# Computed redesign of a minibinder against a bacterial nucleoside deaminase

## Target and site

The target was a nucleoside deaminase from Micrococcaceae, possibly one domain of the full protein. Enzymes of this family remove amino groups from nucleosides or their bases. The binder was a minibinder of 87 residues. The structures, and every verdict on binding drawn from them, were computed; nothing here was measured.

Target sequence: MWQESDSTAFSLAKSQAQKSFDEGGIPIGSTLVDKRGEIIGTGHNQRVQLADPTAHGEVSCLRNAGLRGNYADCTIFTTLAPCAMCTGAILLFKISRVVVGEATTYTGDLERLREAGVEVVLVDDAECIELMQRFIAENPETWNEDIGEGV

Starting binder sequence: QRYRYRDARRAYDSLLEVAEAYNEERGSRGREPIEAVELLTDDDGRPVIVIYLADDISEDDLASVRRILDILSDYYDPDGVRIELIV

The site was built mainly from target helix residues between Glu4 and Asp22, with a neighboring loop and strand running from Glu38 to Thr42. It was chemically mixed. Target Leu12, Ile39 and Ile40 offered nonpolar surface, Ser5, Ser7, Thr8 and Ser11 offered small polar groups, and Lys19 supplied positive charge. Acidic residues lay around them: Asp22, Glu38 and, further along the chain, Glu127.

The starting binder met this surface with two helices. On helix 1, binder Arg10 formed a salt bridge with target Asp22, Val18 packed against Ser11 and Leu12, and Glu25 hydrogen-bonded to Thr8. On helix 2, binder Arg67 paired with target Glu38, Ile68 and Ile71 covered the Ile39 region, Leu72 met Leu12, and Tyr75 reached Lys19, Thr42 and Asn64.

In each round, replacements were made in the best design so far, called the template, and the result was compared with it.

## 1. Glu17Asn + Val18Arg

Round 1 combined two neighboring replacements on binder helix 1, Glu17Asn and Val18Arg. The variant came out far behind in the prediction, and the starting design remained the template. Originally, the backbone of binder Glu17 hydrogen-bonded to target Ser11, while its acidic side chain sat near target Glu127. Val18 packed on target Ser11 and Leu12. The model could not place the variant reliably, so its new contacts are unknown. A likely problem was the long, charged Arg18 facing nonpolar Leu12.

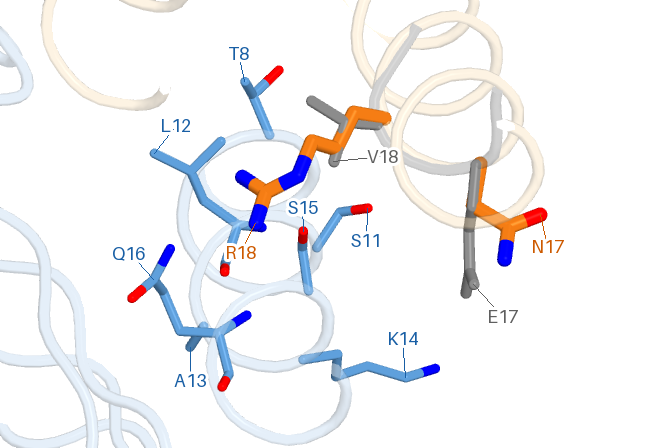
Val18Arg and Glu17Asn laid onto the earlier design's pose, with the old side chains gray, the new ones orange and target residues, including Ser11 and Leu12, blue. These views use one predicted model apiece and draw its polar contacts as dashes; the text goes by what most predictions agree on, which may be fewer bonds.

## 2. Glu25Thr + Arg67Gly

The second round paired Glu25Thr on helix 1 with Arg67Gly on helix 2. Computed binding went down sharply, and the template did not change. Binder Glu25 had packed on target Ser5 and hydrogen-bonded to both the side chain and the backbone of Thr8. Arg67 had formed a salt bridge with target Glu38. No dependable position was predicted for the variant. Glycine has no side chain with which to replace the charge pairing, which may have contributed, but the two effects cannot be separated.

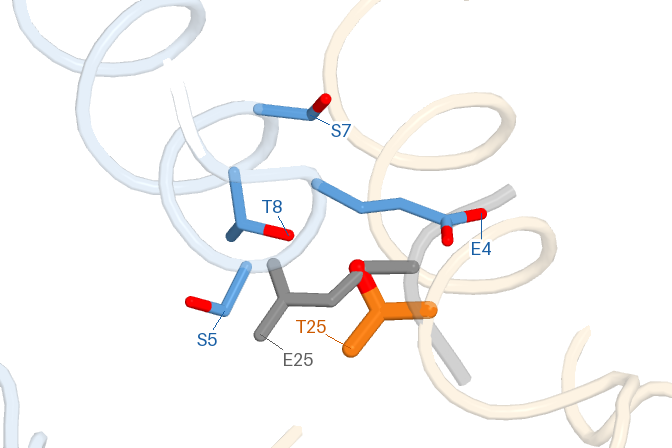
Glu25Thr beside target Glu4, Ser5, Ser7 and Thr8.

## 3. Ala21Pro + Ile71Ala

Round 3 introduced Ala21Pro on helix 1 and Ile71Ala on helix 2. Together they were predicted to impair binding strongly, so the starting design was kept again. Binder Ala21 had rested against target Ser7, and Ile71 had covered Ile39, Ile40 and Thr42. The prediction did not settle on a pose for the variant. Proline generally disrupts helices, and alanine offers less nonpolar surface than isoleucine; either could plausibly have weakened the arrangement.

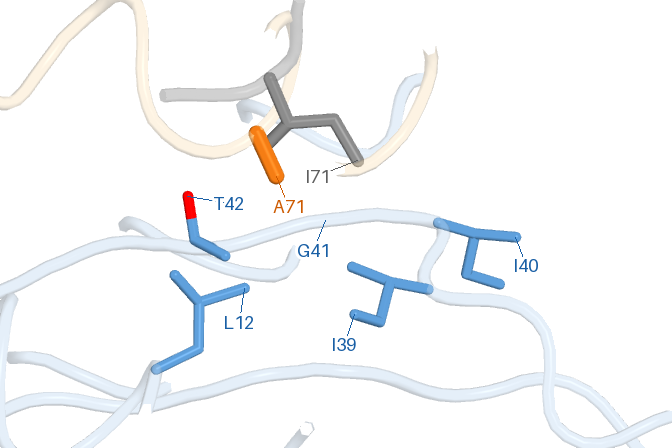
Ile71Ala beside target Leu12, Ile39, Ile40, Gly41 and Thr42.

## 4. Asp7Met + Tyr75Ser

In this round, Asp7Met altered the start of helix 1 and Tyr75Ser altered helix 2. The pair came out ahead in the prediction and became the new template. Binder Asp7 had made no lasting contact with the target, whereas Met7 packed on target Asp22. Tyr75 had touched Lys19, Thr42 and Asn64, with hydrogen bonds to the last two. Ser75 gave up Thr42 and Asn64 but hydrogen-bonded to target Gln16 and kept its contact with Lys19, including the backbone hydrogen bond. Elsewhere, binder Asp79 gained a salt bridge with target Lys19, though it also lay near acidic Glu23. That new charge pairing may have helped offset the lost tyrosine contacts.

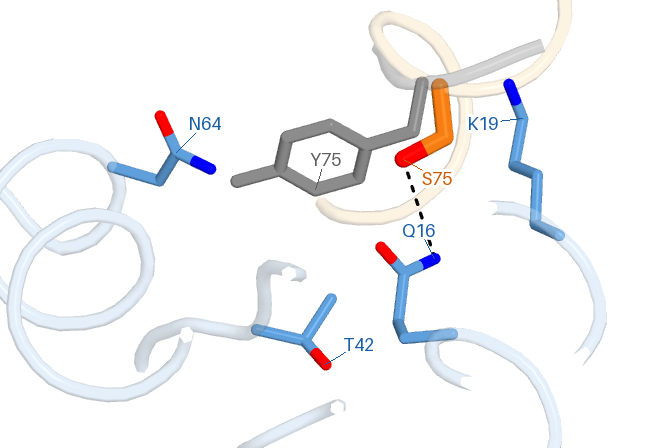
Tyr75Ser beside target Gln16, Lys19, Thr42 and Asn64.

## 5. Glu25Asn + Asp79Pro

Round 5 tested Glu25Asn with Asp79Pro. The variant fell far behind the template in the prediction and was not carried forward. In the template, binder Glu25 packed on target Ser5 and hydrogen-bonded to Thr8, while Asp79 paired with Lys19. The variant had no reliably modelled pose in which to trace either interaction. Proline cannot supply the negative charge that Asp79 offered to Lys19, a plausible part of the loss.

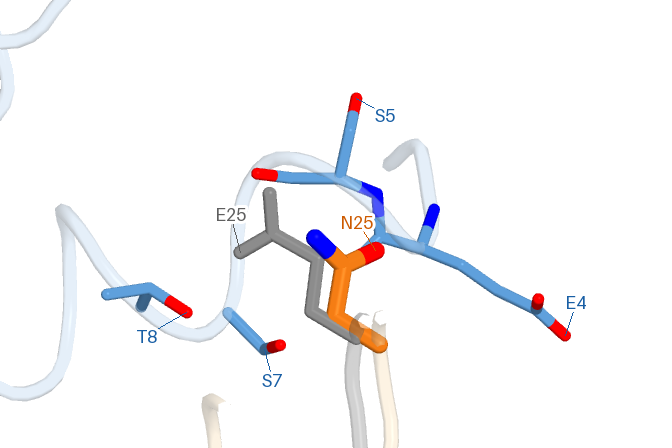
Glu25Asn beside target Glu4, Ser5, Ser7 and Thr8.

## 6. Arg67His + Ile68Met

Two adjacent helix 2 residues changed here, through Arg67His and Ile68Met. Computed binding went down, a plain loss rather than a severe one, and the template stood. Binder His67 exchanged the salt bridge with target Glu38 for a hydrogen bond and packing, and added a hydrogen bond to the backbone of Ile39. Met68 still met target Leu12 but lost the contact with Ile39 that Ile68 had made. The backbone of binder Glu17 gained a hydrogen bond to Ser11. The weaker charge pairing at Glu38 and the reduced nonpolar contact at Ile39 may together have outweighed these gains.

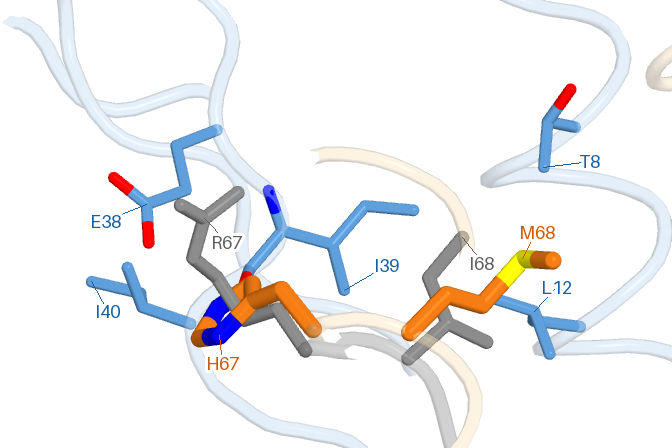
Ile68Met and Arg67His beside target Thr8, Leu12, Glu38, Ile39 and Ile40.

## 7. Val18Tyr + Glu25Tyr + Arg67Met

Round 7 brought in two aromatic residues, Val18Tyr and Glu25Tyr, together with Arg67Met. This combination was predicted to impair binding severely, leaving the template in place. Binder Val18 had packed on target Ser11 and Leu12 and made a backbone hydrogen bond to Ser11. Glu25 had held Ser5 and Thr8, and Arg67 had paired with Glu38. The variant's placement was too uncertain for its contacts to be read. Two bulky tyrosines may have fitted poorly where smaller or acidic side chains had been.

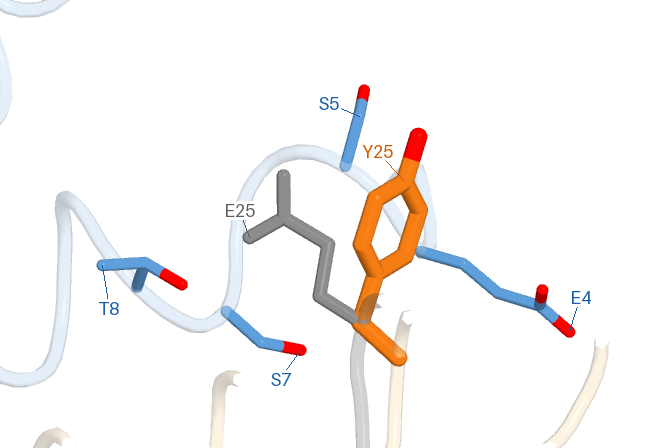
Glu25Tyr laid onto the earlier design's pose, beside target Glu4, Ser5, Ser7 and Thr8.

## 8. Glu17Ile + Tyr22Ile + Tyr76Gln

This round joined Glu17Ile and Tyr22Ile on helix 1 to Tyr76Gln on helix 2. Its computed binding was far below the template's, and none of the three was retained. Binder Glu17 had been near target Glu127 without a favorable pairing. Tyr22 had packed on Thr8, and Tyr76 on Lys19. Once more, the model gave no trustworthy arrangement for the variant. Both aromatic contact surfaces were removed, a possible cause, although Glu17Ile could also have contributed.

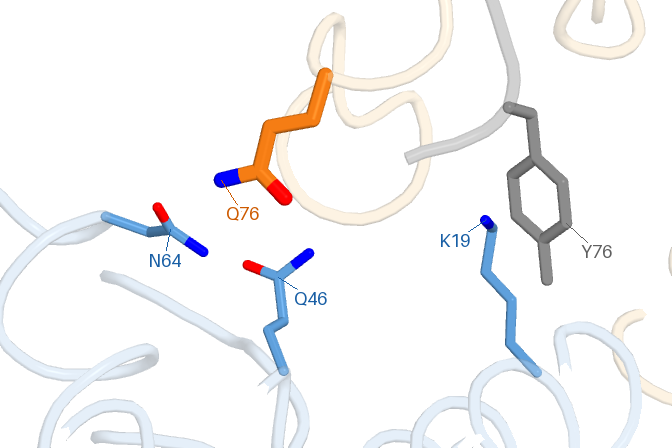
Tyr76Gln laid onto the earlier design's pose, beside target Lys19, Gln46 and Asn64.

## 9. Ser75Glu + Tyr76Glu

Round 9 placed two acidic residues side by side through Ser75Glu and Tyr76Glu. The variant came out behind in the prediction, by a plain margin, and the template was unchanged. Binder Ser75 had hydrogen-bonded to target Gln16 and contacted Lys19, against which Tyr76 also packed. Neither glutamate kept a lasting target contact, and binder Asp79 lost its salt bridge with Lys19. Negative charge alone evidently did not secure a modelled pairing with this lysine; losing the aromatic surface of Tyr76 may have mattered.

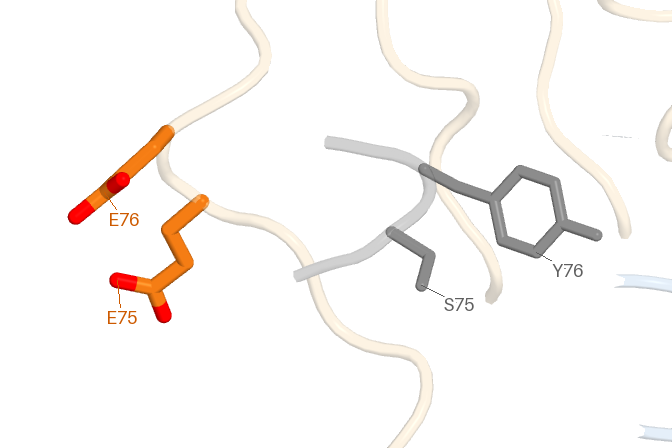
Ser75Glu and Tyr76Glu, with the old binder laid onto the new pose; no target residue is close enough to be drawn.

## 10. Arg10Lys + Ile71Val

Two conservative replacements were combined in round 10, Arg10Lys on helix 1 and Ile71Val on helix 2. The prediction put the variant level with the template, which was therefore retained. Binder Lys10 preserved both the packing and the salt bridge with target Asp22. Val71 kept contact with Thr42 and touched Gly41, but no longer reached Ile39 or Ile40. Retaining the positive charge at position 10 and a branched nonpolar residue at position 71 probably limited the effect.

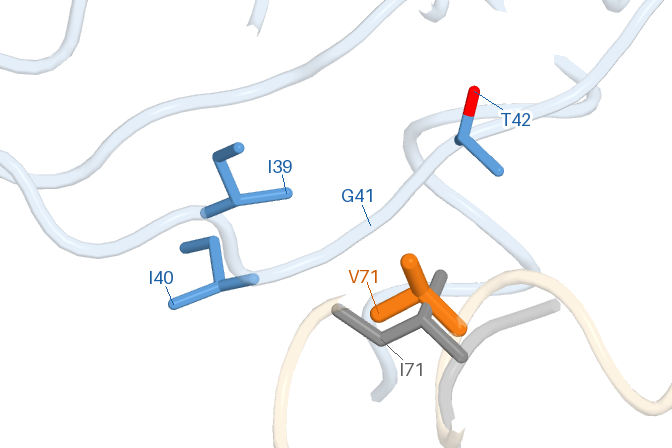
Ile71Val beside target Ile39, Ile40, Gly41 and Thr42.

## 11. Glu25Tyr + Leu72Ala + Tyr76Arg

Round 11 tested Glu25Tyr, Leu72Ala and Tyr76Arg together. They were predicted to impair binding strongly, and the template remained as it was. Binder Glu25 had bridged to target Ser5 and Thr8, Leu72 had packed on Leu12, and Tyr76 had packed on Lys19. The new complex could not be modelled with confidence. Alanine's smaller side chain offers less surface to Leu12, while arginine brings a like charge toward Lys19; both are plausible liabilities.

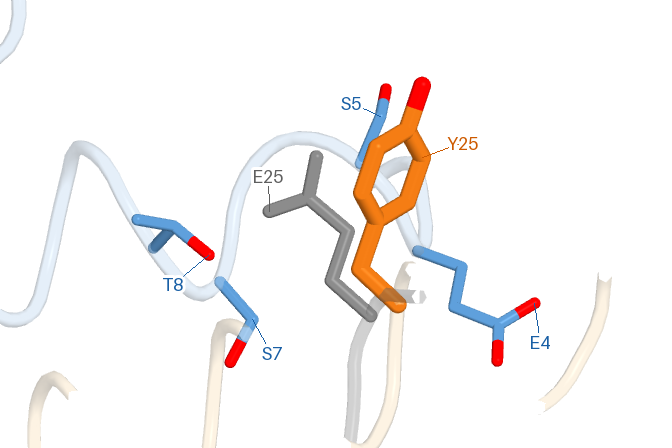
Glu25Tyr beside target Glu4, Ser5, Ser7 and Thr8.

## 12. Arg10Ala + Ser14Ala + Glu25Val

All three replacements in this round, Arg10Ala, Ser14Ala and Glu25Val, were on helix 1. Computed binding dropped sharply, and the template was kept. Binder Ala10 only grazed target Asp22 and lost the salt bridge. Ala14 still packed on Ser15, as Ser14 had. Val25 remained against Ser5 but lost the hydrogen bonds to Thr8, although the backbone of binder Tyr22 formed a new one there. Ile68 also lost contact with Leu12. The loss of polar and charged interactions was the likeliest explanation.

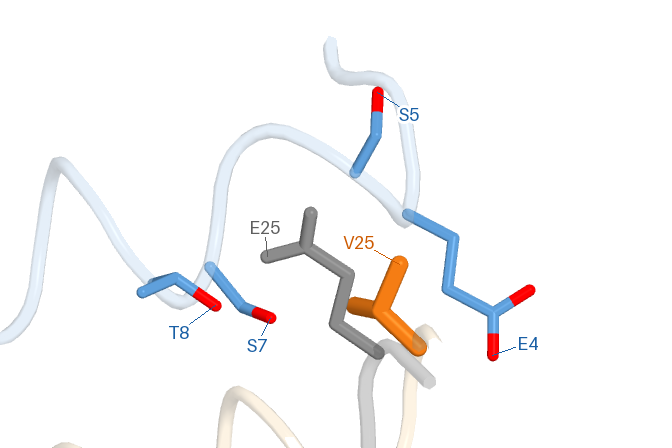
Glu25Val beside target Glu4, Ser5, Ser7 and Thr8.

## 13. Arg6Leu + Arg10Thr + Leu72Met

Round 13 combined Arg6Leu and Arg10Thr on helix 1 with Leu72Met on helix 2. The trio was predicted to improve binding and became the new template. Binder Arg6 had made no lasting contact, but Leu6 packed on target Asp22. Thr10 replaced the salt bridge to Asp22 with a hydrogen bond and also touched Gln18 and Lys19. Met72 maintained the packing on Leu12, and binder Met7 gained contact with Glu23. Broader packing around Asp22 may have compensated for the lost charge pairing; the separate contributions are unknown.

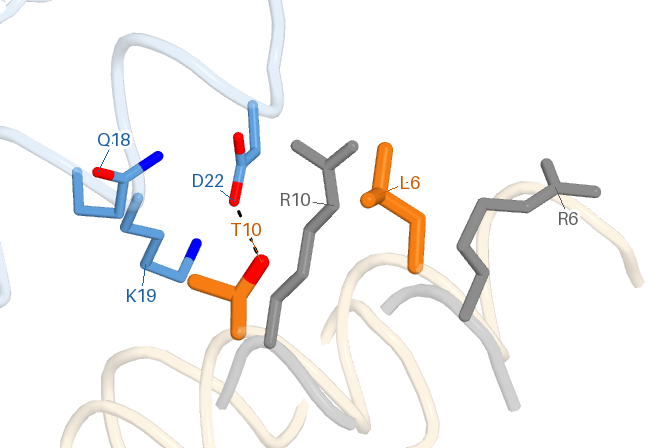
Arg10Thr and Arg6Leu beside target Gln18, Lys19 and Asp22.

## 14. Thr10Glu + Met72Ala

Here the newly placed residues changed again, through Thr10Glu and Met72Ala. The variant came out far behind in the prediction, so the template was retained. Binder Glu10 still packed on target Asp22, but brought a like charge to it and lost Gln18 and Lys19. Ala72 made only slight contact with Leu12 and Thr42. Binder Asp79 lost its salt bridge with Lys19, and Met7 lost Glu23. New backbone hydrogen bonds from binder Glu17 and Val18 to Ser11 did not rescue the result. Repulsion at Asp22 and a smaller side chain at Leu12 probably both worked against it.

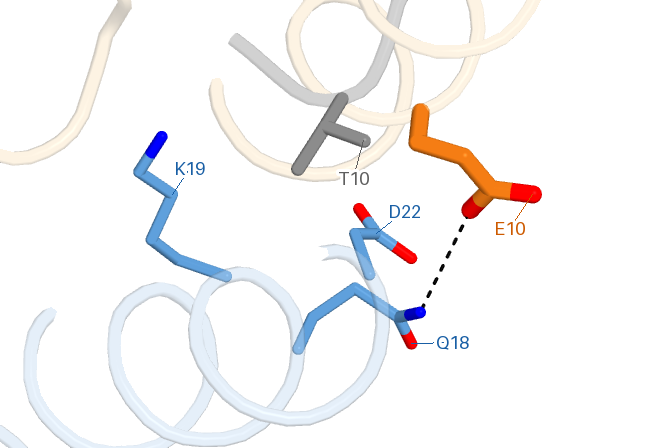
Thr10Glu beside target Gln18, Lys19 and Asp22.

## 15. Glu25Asp + Arg67Glu + Asp79Glu

Round 15 altered three charged positions with Glu25Asp, Arg67Glu and Asp79Glu. Computed binding went down by a large margin, and no replacement was carried forward. Binder Asp25 kept contact with target Ser5 and a hydrogen bond to the Thr8 side chain, but lost the bond to the Thr8 backbone. Glu67 faced target Glu38 with the same charge in place of a salt bridge. Glu79 preserved the pairing with Lys19. The charge reversal at position 67 was the clearest chemical liability, though it was not tested alone.

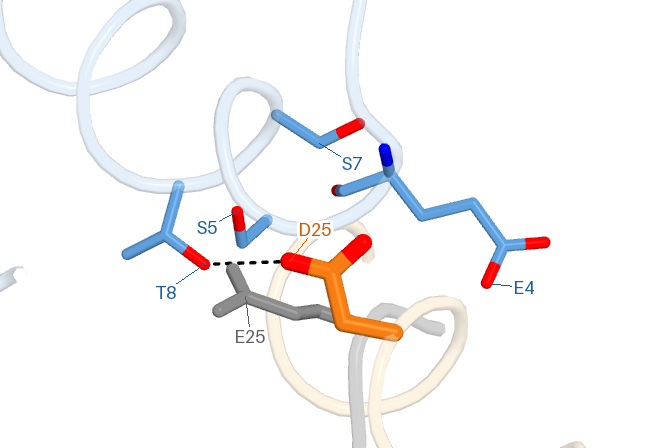
Glu25Asp beside target Glu4, Ser5, Ser7 and Thr8.

## 16. Leu6Glu + Asp79Met

This round paired Leu6Glu near the start of helix 1 with Asp79Met on helix 2. It was predicted to impair binding strongly, and the template stayed in place. Binder Glu6 lost the packing on target Asp22. Met79 packed on Glu23 but could not form the salt bridge with Lys19. Nearby, Met7 lost Glu23, and Thr10 lost Gln18 and Lys19; a new contact between binder Ile68 and Thr8 did not compensate. Unfavorable charge near Asp22 and the missing partner for Lys19 offer a plausible explanation.

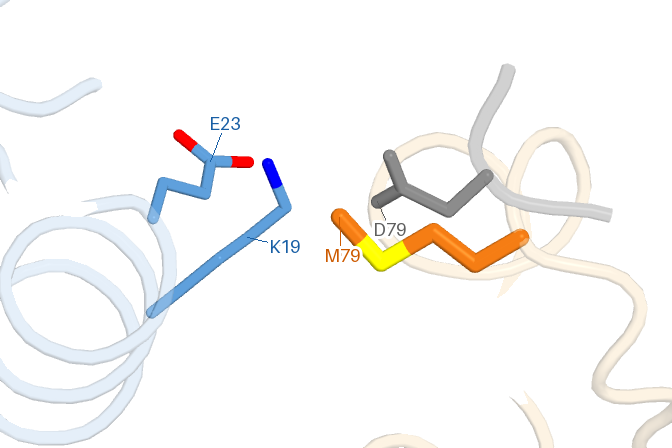
Asp79Met beside target Lys19 and Glu23.

## 17. Ser14Gly + Val18Ile

Round 17 made two small changes on helix 1, Ser14Gly and Val18Ile. The pair came out ahead in the prediction and replaced the template. Binder Gly14 had little contact left with target Ser15, whereas Ile18 kept the packing on Ser11 and Leu12. The backbone of Glu17 gained a hydrogen bond to Ser11, while that of Ser75 lost one to Lys19. Isoleucine's slightly larger nonpolar side chain may have suited Leu12, but the contacts do not clearly account for the improvement.

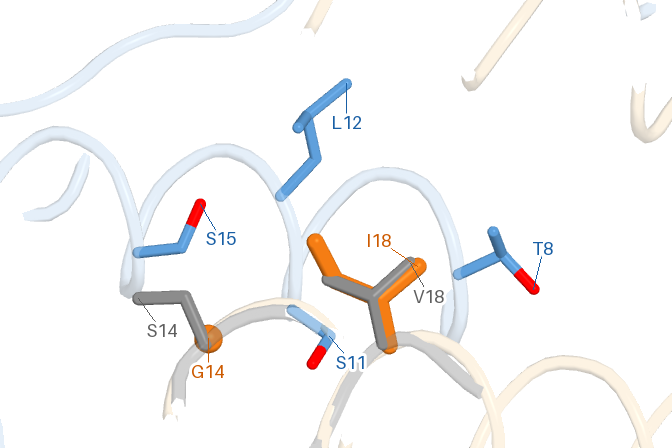
Val18Ile and Ser14Gly beside target Thr8, Ser11, Leu12 and Ser15.

## 18. Glu17Pro + Ser64Arg + Ile71Leu

Round 18 combined Glu17Pro on helix 1 with Ser64Arg and Ile71Leu on helix 2. Computed binding fell far below the template's, which was left unchanged. Binder Pro17 kept the backbone hydrogen bond to target Ser11, and Ile18 gained one there as well as contact with Ser15. Arg64 scarcely met Gly37. Leu71 retained Ile39 but lost Ile40 and Thr42, while binder Leu6 and Met7 lost their packing near Asp22. Proline's poor compatibility with a helix may have contributed to this wider shift.

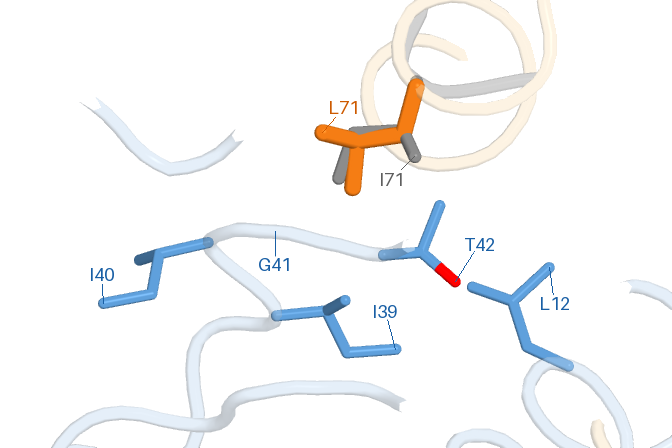
Ile71Leu beside target Leu12, Ile39, Ile40, Gly41 and Thr42.

## Final design

The best design overall was the one from round 17. It carried Arg6Leu, Asp7Met, Arg10Thr, Ser14Gly, Val18Ile, Leu72Met and Tyr75Ser, and its predicted binding was far better than that of the starting design.

Final binder sequence: QRYRYLMARTAYDGLLEIAEAYNEERGSRGREPIEAVELLTDDDGRPVIVIYLADDISEDDLASVRRILDIMSDSYDPDGVRIELIV

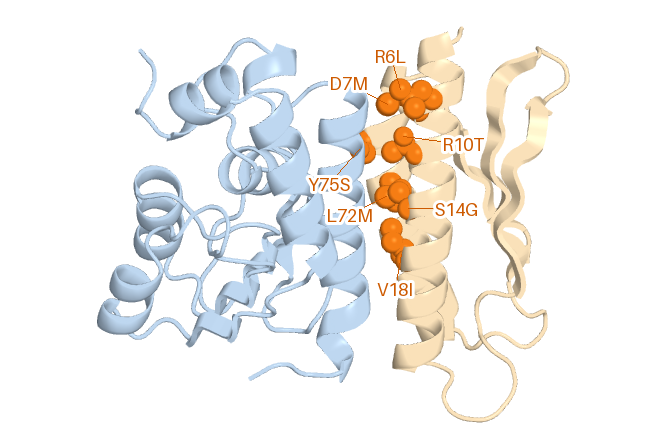
The whole final complex, with the target pale blue, the binder pale orange and the side chains that differ from the start shown as orange spheres.

## What this target wants from a binder

Every round changed more than one residue, so these lessons describe patterns rather than isolated effects.

Around target Leu12, the predictions favor medium-sized nonpolar side chains: isoleucine at binder position 18 and methionine or leucine at 72. Arginine or tyrosine at 18, and alanine at 72, appeared only in losing combinations. Near target Ile39 and Ile40, isoleucine at 68 and 71 is favored. Valine at 71 was tolerated alongside Arg10Lys, while alanine and leucine there accompanied large losses.

Around target Asp22, the predictions favor nonpolar packing from Leu6 and Met7 with a small polar threonine at 10. A positive residue at 10 also worked in earlier templates. Glutamate at 6 or 10 is best avoided, since it adds negative charge beside an acid.

For the polar contacts, the safest choices are glutamate at 25, facing target Ser5 and Thr8, and arginine at 67, facing Glu38. All tested alternatives at these positions belonged to losing combinations. Near Lys19, the predictions favor keeping Tyr76 and Asp79, with a small serine at 75. Even Asp79Glu, which kept the salt bridge, came in a losing set, so retaining that contact did not guarantee a good prediction.

Finally, proline within either helix is a poor bet: it appeared at 17, 21 and 79, each time alongside a large predicted loss.